# Editing a minibinder against ribosome-binding factor A

Our target was ribosome-binding factor A, a bacterial protein that helps the small ribosomal subunit mature. The site spanned a few strands, their adjoining loops and neighbouring helices.

The target sequence: MNLHQQKSLSLIRELAARFFRDQTSTKSLVTVTNCLPSRDGKKVTILITVLPEKFEAEALFFARRHRTELREFIKTHSRLQILPFFEVELDLIEKGWNLADKVKDNGKKLKKK

The starting binder, 64 residues with two helices: NEEEEEDPEQAEMIVEMARRGMEAYFAANPDLSPGQRAEVERIFEELARLAIERLIRRRRRAAQ

Every effect on binding described here came from a model that predicts structures, and neither structures nor outcomes were measured in a laboratory.

At the start, both binder helices lay against the target helix carrying I93, W97, L99 and V103, while binder E9 and R54 formed salt bridges with target K43 and E89, respectively. A script chose the edits to the binder. Each candidate was built from, and compared with, the best so far, which we will call the working design.

## 1. E9F and M13Q

We began with E9F and M13Q, and the candidate ranked far higher. In the first helix, position 9 traded its salt bridge with target K43 for packing against target S38 and R39. Binder M13 had only grazed the surface, whereas Q13 rested on target L36 and hydrogen-bonded to the backbone of P37.

The binder shifted, bringing its E6 onto the target's S38 and R39, while its M17 left target D91 and L92. A broad ring and a hydrogen-bonding amide plausibly suited this exposed edge, though their contributions could not be separated. Both edits were carried forward.

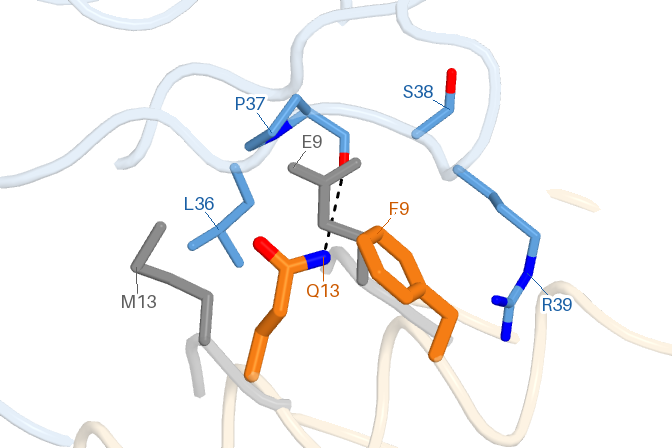
E9F and M13Q near target L36, P37, S38 and R39, with the old binder laid onto the new pose, old side chains gray, new ones orange and target residues blue. Each close-up shows one of several predicted models, with close polar atoms joined by dashes; the text goes by what most predictions agree on, which may be fewer bonds.

## 2. Q36N and L55K

Q36N and L55K, both in the second helix, brought a large predicted loss. The shorter N36 still met target V103, but K55 lost the leucine's packing against target E89 and found no stable partner, despite their opposite charges. The binder moved, and its E5 and E6 released the target loop around R39, which may explain the cost.

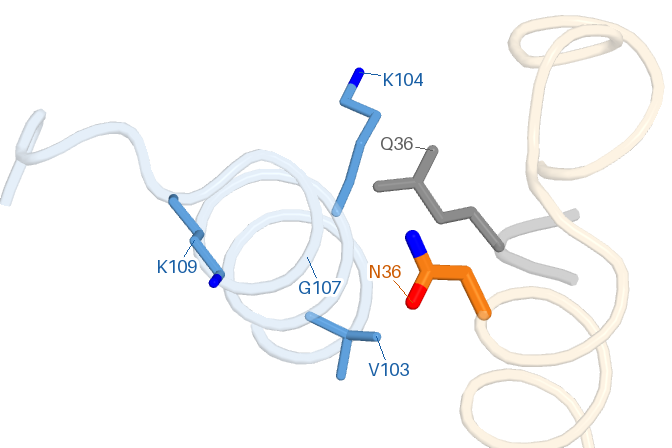
Q36N beside target V103, K104 and G107.

## 3. E5R and A28R

With E5R and A28R, the modelled interface deteriorated sharply. Binder R28 lay against target W97, as alanine had. Near the amino terminus, R5 lost the backbone hydrogen bond to target R39, and in the altered pose binder E6 left that loop and Q13 slipped off target L36. Those losses probably mattered, but neither edit could be singled out.

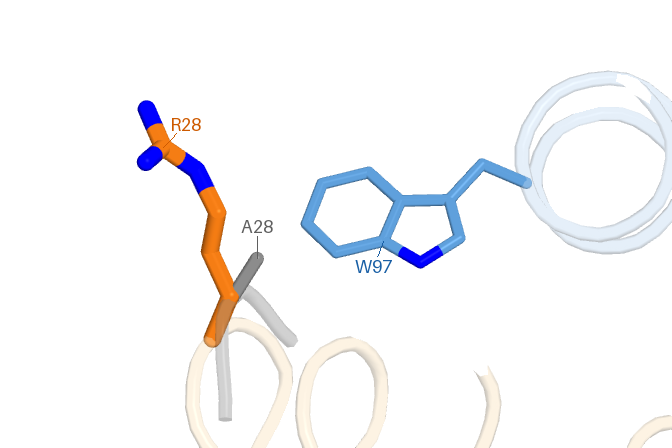
A28R beside target W97, with the old binder laid onto the new pose.

## 4. D31E and R58K

The candidate carrying D31E and R58K ranked far lower. In the binder's connecting loop, E31 gained only a glancing contact with target K104. Late in the second helix, K58 stayed against target R64 but bridged to target E89, where arginine had bridged to E87. The pose changed, and binder E5 and E6 lost their hold on target R39. Notice that both edits preserved charge, so reach and shape apparently mattered too.

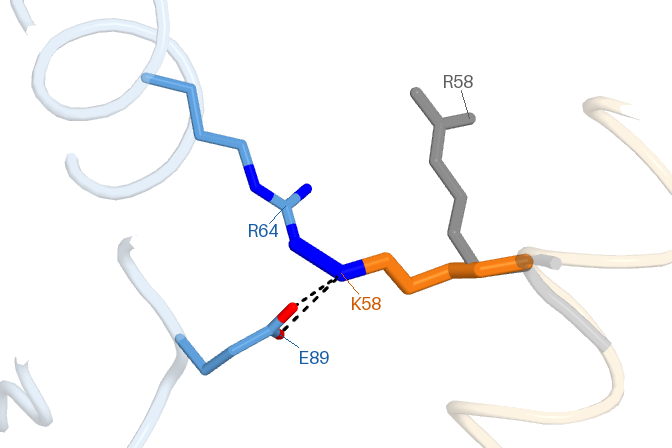
R58K near target R64 and E89, with the old binder laid onto the new pose.

## 5. A51N and R57A

A51N and R57A gave a predicted gain. In the second helix, A51 had simply rested against target L92. Asparagine kept that contact and added hydrogen bonds to the backbone of target L90 and L92, something a methyl group cannot do.

Position 57 had no lasting target contact before or after, so A51N was the likelier cause, although it was not tested alone. Binder E5 lost its backbone hydrogen bond to target R39. Both edits entered the working design.

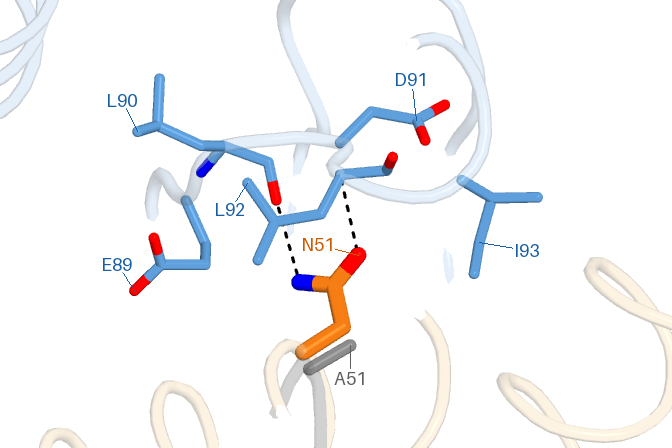
A51N alongside target E89, L90, D91, L92 and I93.

## 6. E5R and L55I

E5R with L55I left the ranking about level. Binder E5 by now only brushed target R39, so little was lost when arginine made no stable contact. Isoleucine at 55 leaned on target E89 as leucine had, suggesting that either hydrophobic shape fitted.

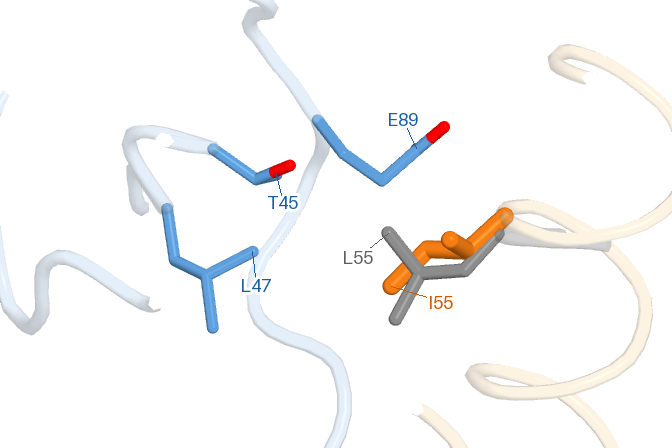
L55I near target T45, L47 and E89.

## 7. E5R and R49E

Pairing E5R with R49E produced no appreciable predicted change. This time binder R5 lay against target R39, with the packing perhaps offsetting the like charges. Position 49, in the second helix, had no persistent target partner with either charge.

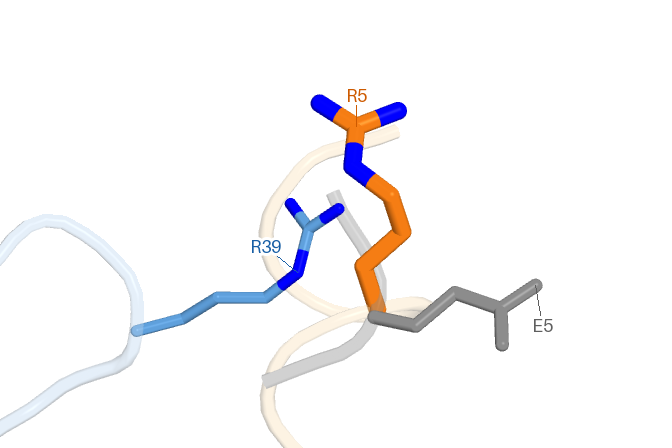
E5R beside target R39.

## 8. A24L and Q36F

A24L and Q36F made the candidate much less likely to bind, by the model. Locally, both looked attractive: L24 in the first helix settled against target W97, which alanine had only skimmed, and F36 reached target K104 as well as V103. But the binder moved, pulling its E6 and F9 off target S38. Extra bulk at one end may have cost the fit at the other.

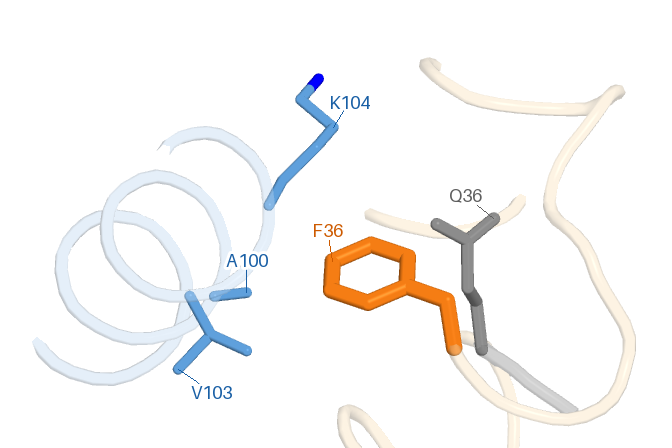
Q36F near target A100, V103 and K104, with the old binder laid onto the new pose.

## 9. Y25R and R58E

Next came Y25R and R58E, which ranked lower. In the first helix, Y25 had covered target W97, A100 and D101, hydrogen-bonding to A100 and D101. Arginine kept the W97 contact and formed a salt bridge with D101, but also sat against the target's positive K112. Meanwhile, E58 lost the arginine's bridge to target E87 and its packing against R64. The new ion pair apparently did not repay these losses.

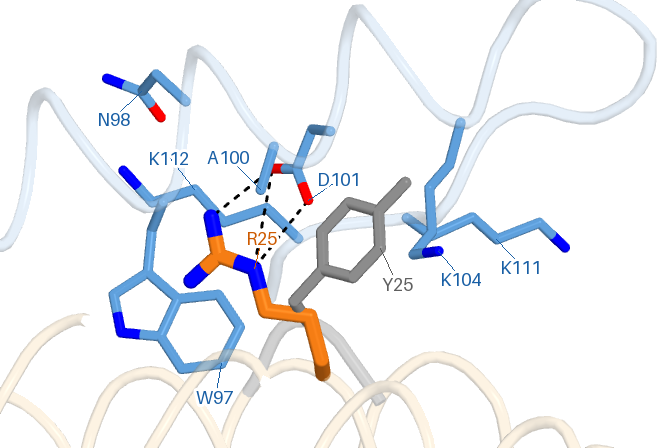
Y25R among target residues including W97, A100, D101 and K112.

## 10. A24W and Q36N

The modelled interface deteriorated greatly under A24W and Q36N. Where alanine had grazed target W97, tryptophan lay against target I93, while N36 retained target V103. The binder repositioned, gaining a salt bridge from its R54 to target E56 but losing the contacts of its E6 and F9 with target S38. Bulk at 24 was again a suspect, though Q36N had also appeared in an earlier loss.

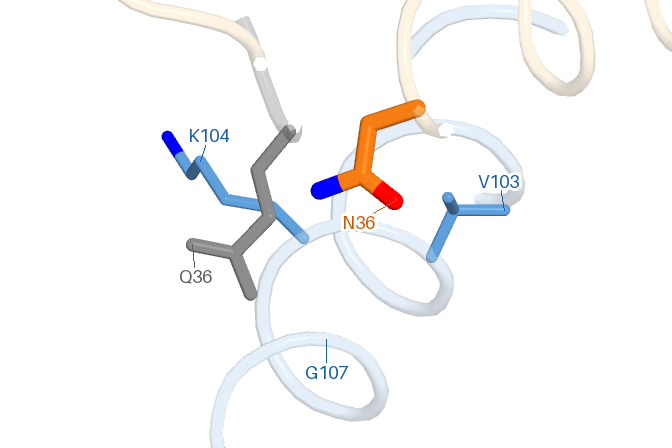
Q36N near target V103, K104 and G107.

## 11. E5K and F44V

With E5K and F44V, the candidate was about as likely to bind, by the model. Binder K5 rested against target R39 despite their like charges. In the second helix, V44 met target W97, whereas phenylalanine had covered I93 and G96. Changes elsewhere may have balanced out: binder E2 gained a salt bridge with target R39, for example, while binder A28 left target W97. The working design stayed as it was.

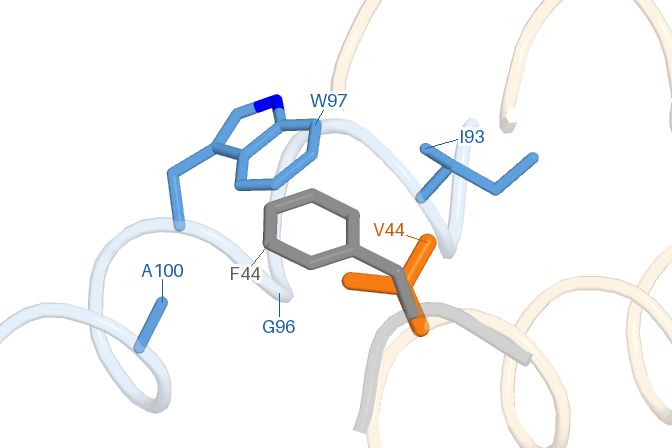
F44V near target I93, G96, W97 and A100.

## 12. I14W and F44Q

I14W and F44Q led to a large predicted loss. Binder I14 and F44 had converged on target I93 from different helices. After the edits, the model could not place the binder reliably, so there were no new contacts to interpret. Crowding by tryptophan, or a polar amide in a hydrophobic patch, could have been responsible.

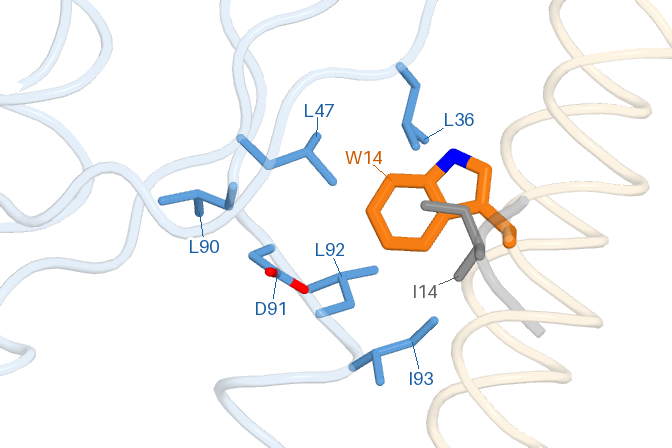
I14W near target residues including L36, L47, L92 and I93.

## 13. E2K and L32F

E2K and L32F left the modelled interface essentially unchanged. Position 2 gave up only a faint contact with target R39. In the connecting loop, F32 lay along target K104 just as leucine had, presumably because either could cover the lysine's hydrocarbon stem. Neither edit was kept.

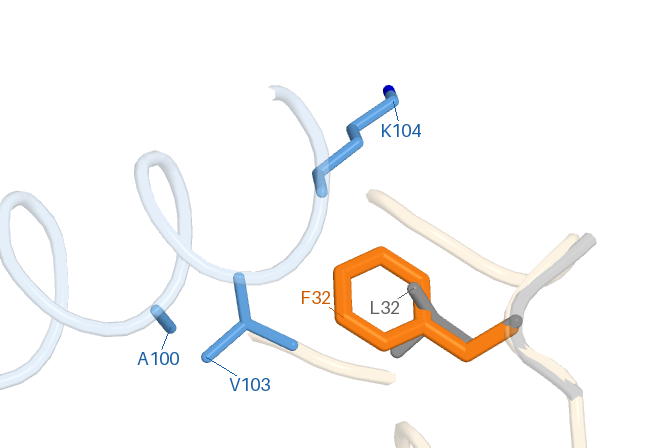
L32F beside target A100, V103 and K104.

## 14. E3D and L50F

The candidate with E3D and L50F ranked far lower. Binder E3 had lacked a stable target contact, and L50 in the second helix had only skimmed target L92. Yet no dependable pose emerged, and the old contacts did not explain why.

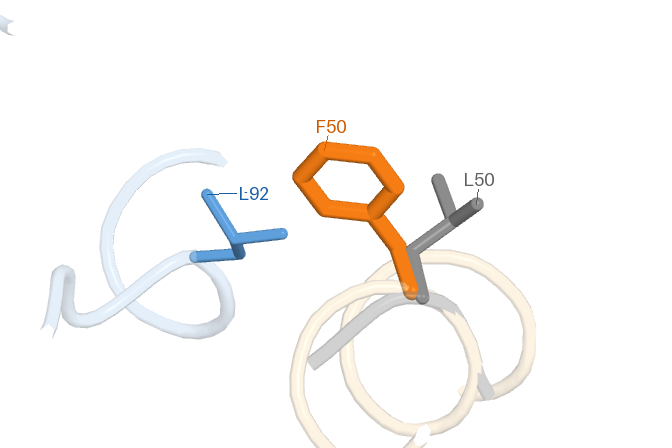
L50F near target L92, with the candidate laid onto the working design's pose.

## 15. E6D and F9D

A large predicted loss followed E6D and F9D. Binder E6 had rested on target S38 and hydrogen-bonded to the backbone of R39, and the shorter aspartate did neither. D9 merely brushed the target loop that phenylalanine had covered. Both replacements probably lacked the reach or surface to hold that loop.

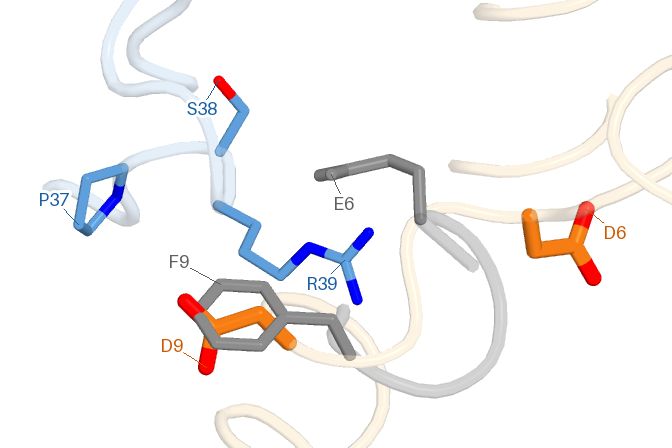
E6D and F9D beside target P37, S38 and R39.

## 16. N1E and F9Q

N1E with F9Q was far less likely to bind, by the model. The binder's first residue remained without a target partner, while Q9 lost the ring's packing against target S38 and R39. The pose shifted, and binder E6 let go as well. Together with the previous candidate, this suggested that F9 helped anchor that end.

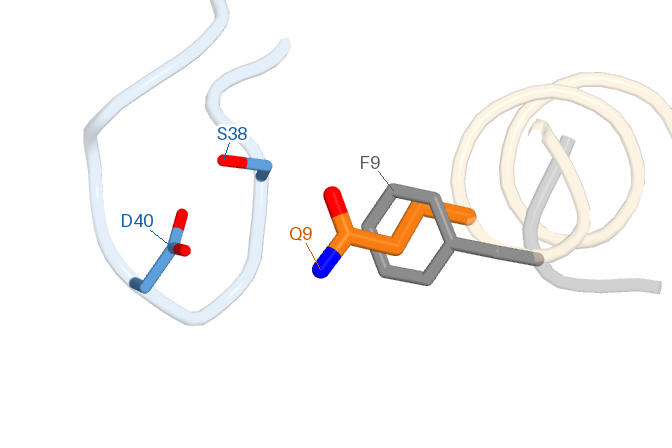
F9Q near target S38 and D40, with the old binder laid onto the new pose.

## 17. L32E and A48V

After L32E and A48V, the modelled interface deteriorated severely. Binder L32 had lain against target K104, and A48 in the second helix had just reached target I93. You might expect glutamate to pair with that lysine, but the model found no trustworthy pose. Lost hydrophobic contact at 32 and crowding at 48 were both possible causes.

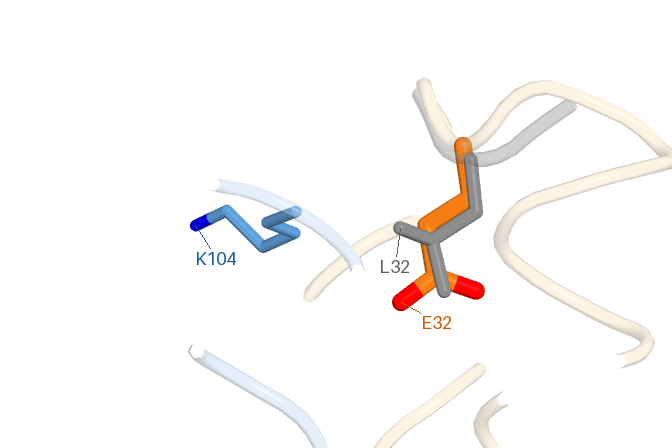
L32E beside target K104, with the candidate laid onto the working design's pose.

## 18. A24F and I43F

A24F and I43F ranked far lower. Binder A24 had sat at the edge of target W97, and I43 in the second helix against target L99. With both rings added, the binder's placement became uncertain. There may have been too little room along the target helix, consistent with the other enlargements at 24.

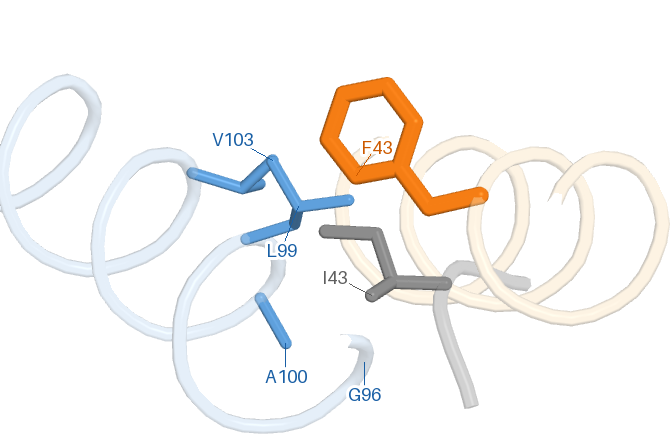
I43F near target G96, L99, A100 and V103.

## 19. Q10L and I14L

Q10L and I14L produced a large predicted loss. In the first helix, L10 could not make the glutamine's hydrogen bond to target T45 and only grazed L36. L14 kept target I93 and added L36. Elsewhere, binder R54 lost its packing and salt bridge with target E89, although binder R58 gained a bridge there. The added contacts seemingly could not replace the original polar ones.

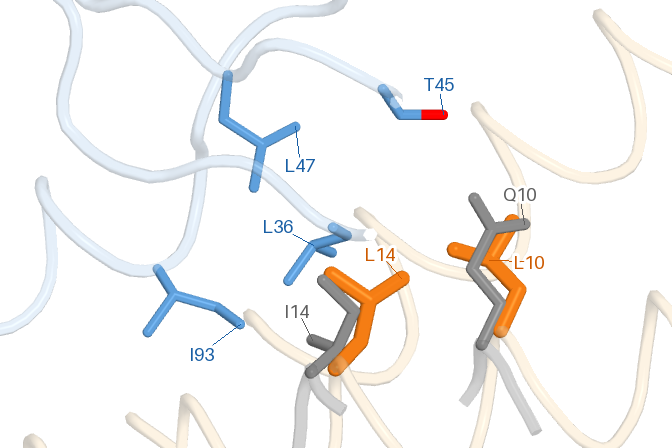
Q10L and I14L near target L36, T45, L47 and I93.

## What the predictions favored

The best design was candidate 5, carrying E9F, M13Q, A51N and R57A. It ranked far higher than the start, and its interface was predicted with confidence.

Its sequence: NEEEEEDPFQAEQIVEMARRGMEAYFAANPDLSPGQRAEVERIFEELARLNIERLIARRRRAAQ

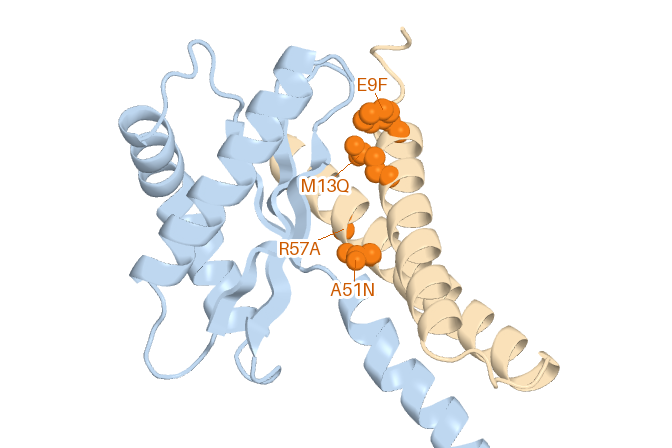
The whole final complex, with the target pale blue, the binder pale orange and side chains that differ from the start as orange spheres.

So what did this target want? Because edits came in pairs, the lessons about single positions remained inferences. At the target's strands and S38–R39 loop, the predictions favored an aromatic binder F9, with E6, Q10 and Q13 long and polar enough to form hydrogen bonds. Along the target helix, they favored hydrophobic packing from binder I14, M17, L32, I43, F44 and L47, with Y25 supplying both a ring and a hydroxyl. Further along the binder, they favored an amide at 51 for the target backbone, arginines at 54 and 58 for target E89 and E87, and an aliphatic side chain at 55.

In this design, the model tolerated charge reversals at binder positions 2, 5 and 49, as well as F32, V44 and I55. It disfavored candidates that enlarged A24, replaced Q36, or put polar side chains at 9, 32, 44 or 55. Above all, the predictions favored holding the target's loop and helix together, and avoiding local gains that pulled the binder off the loop.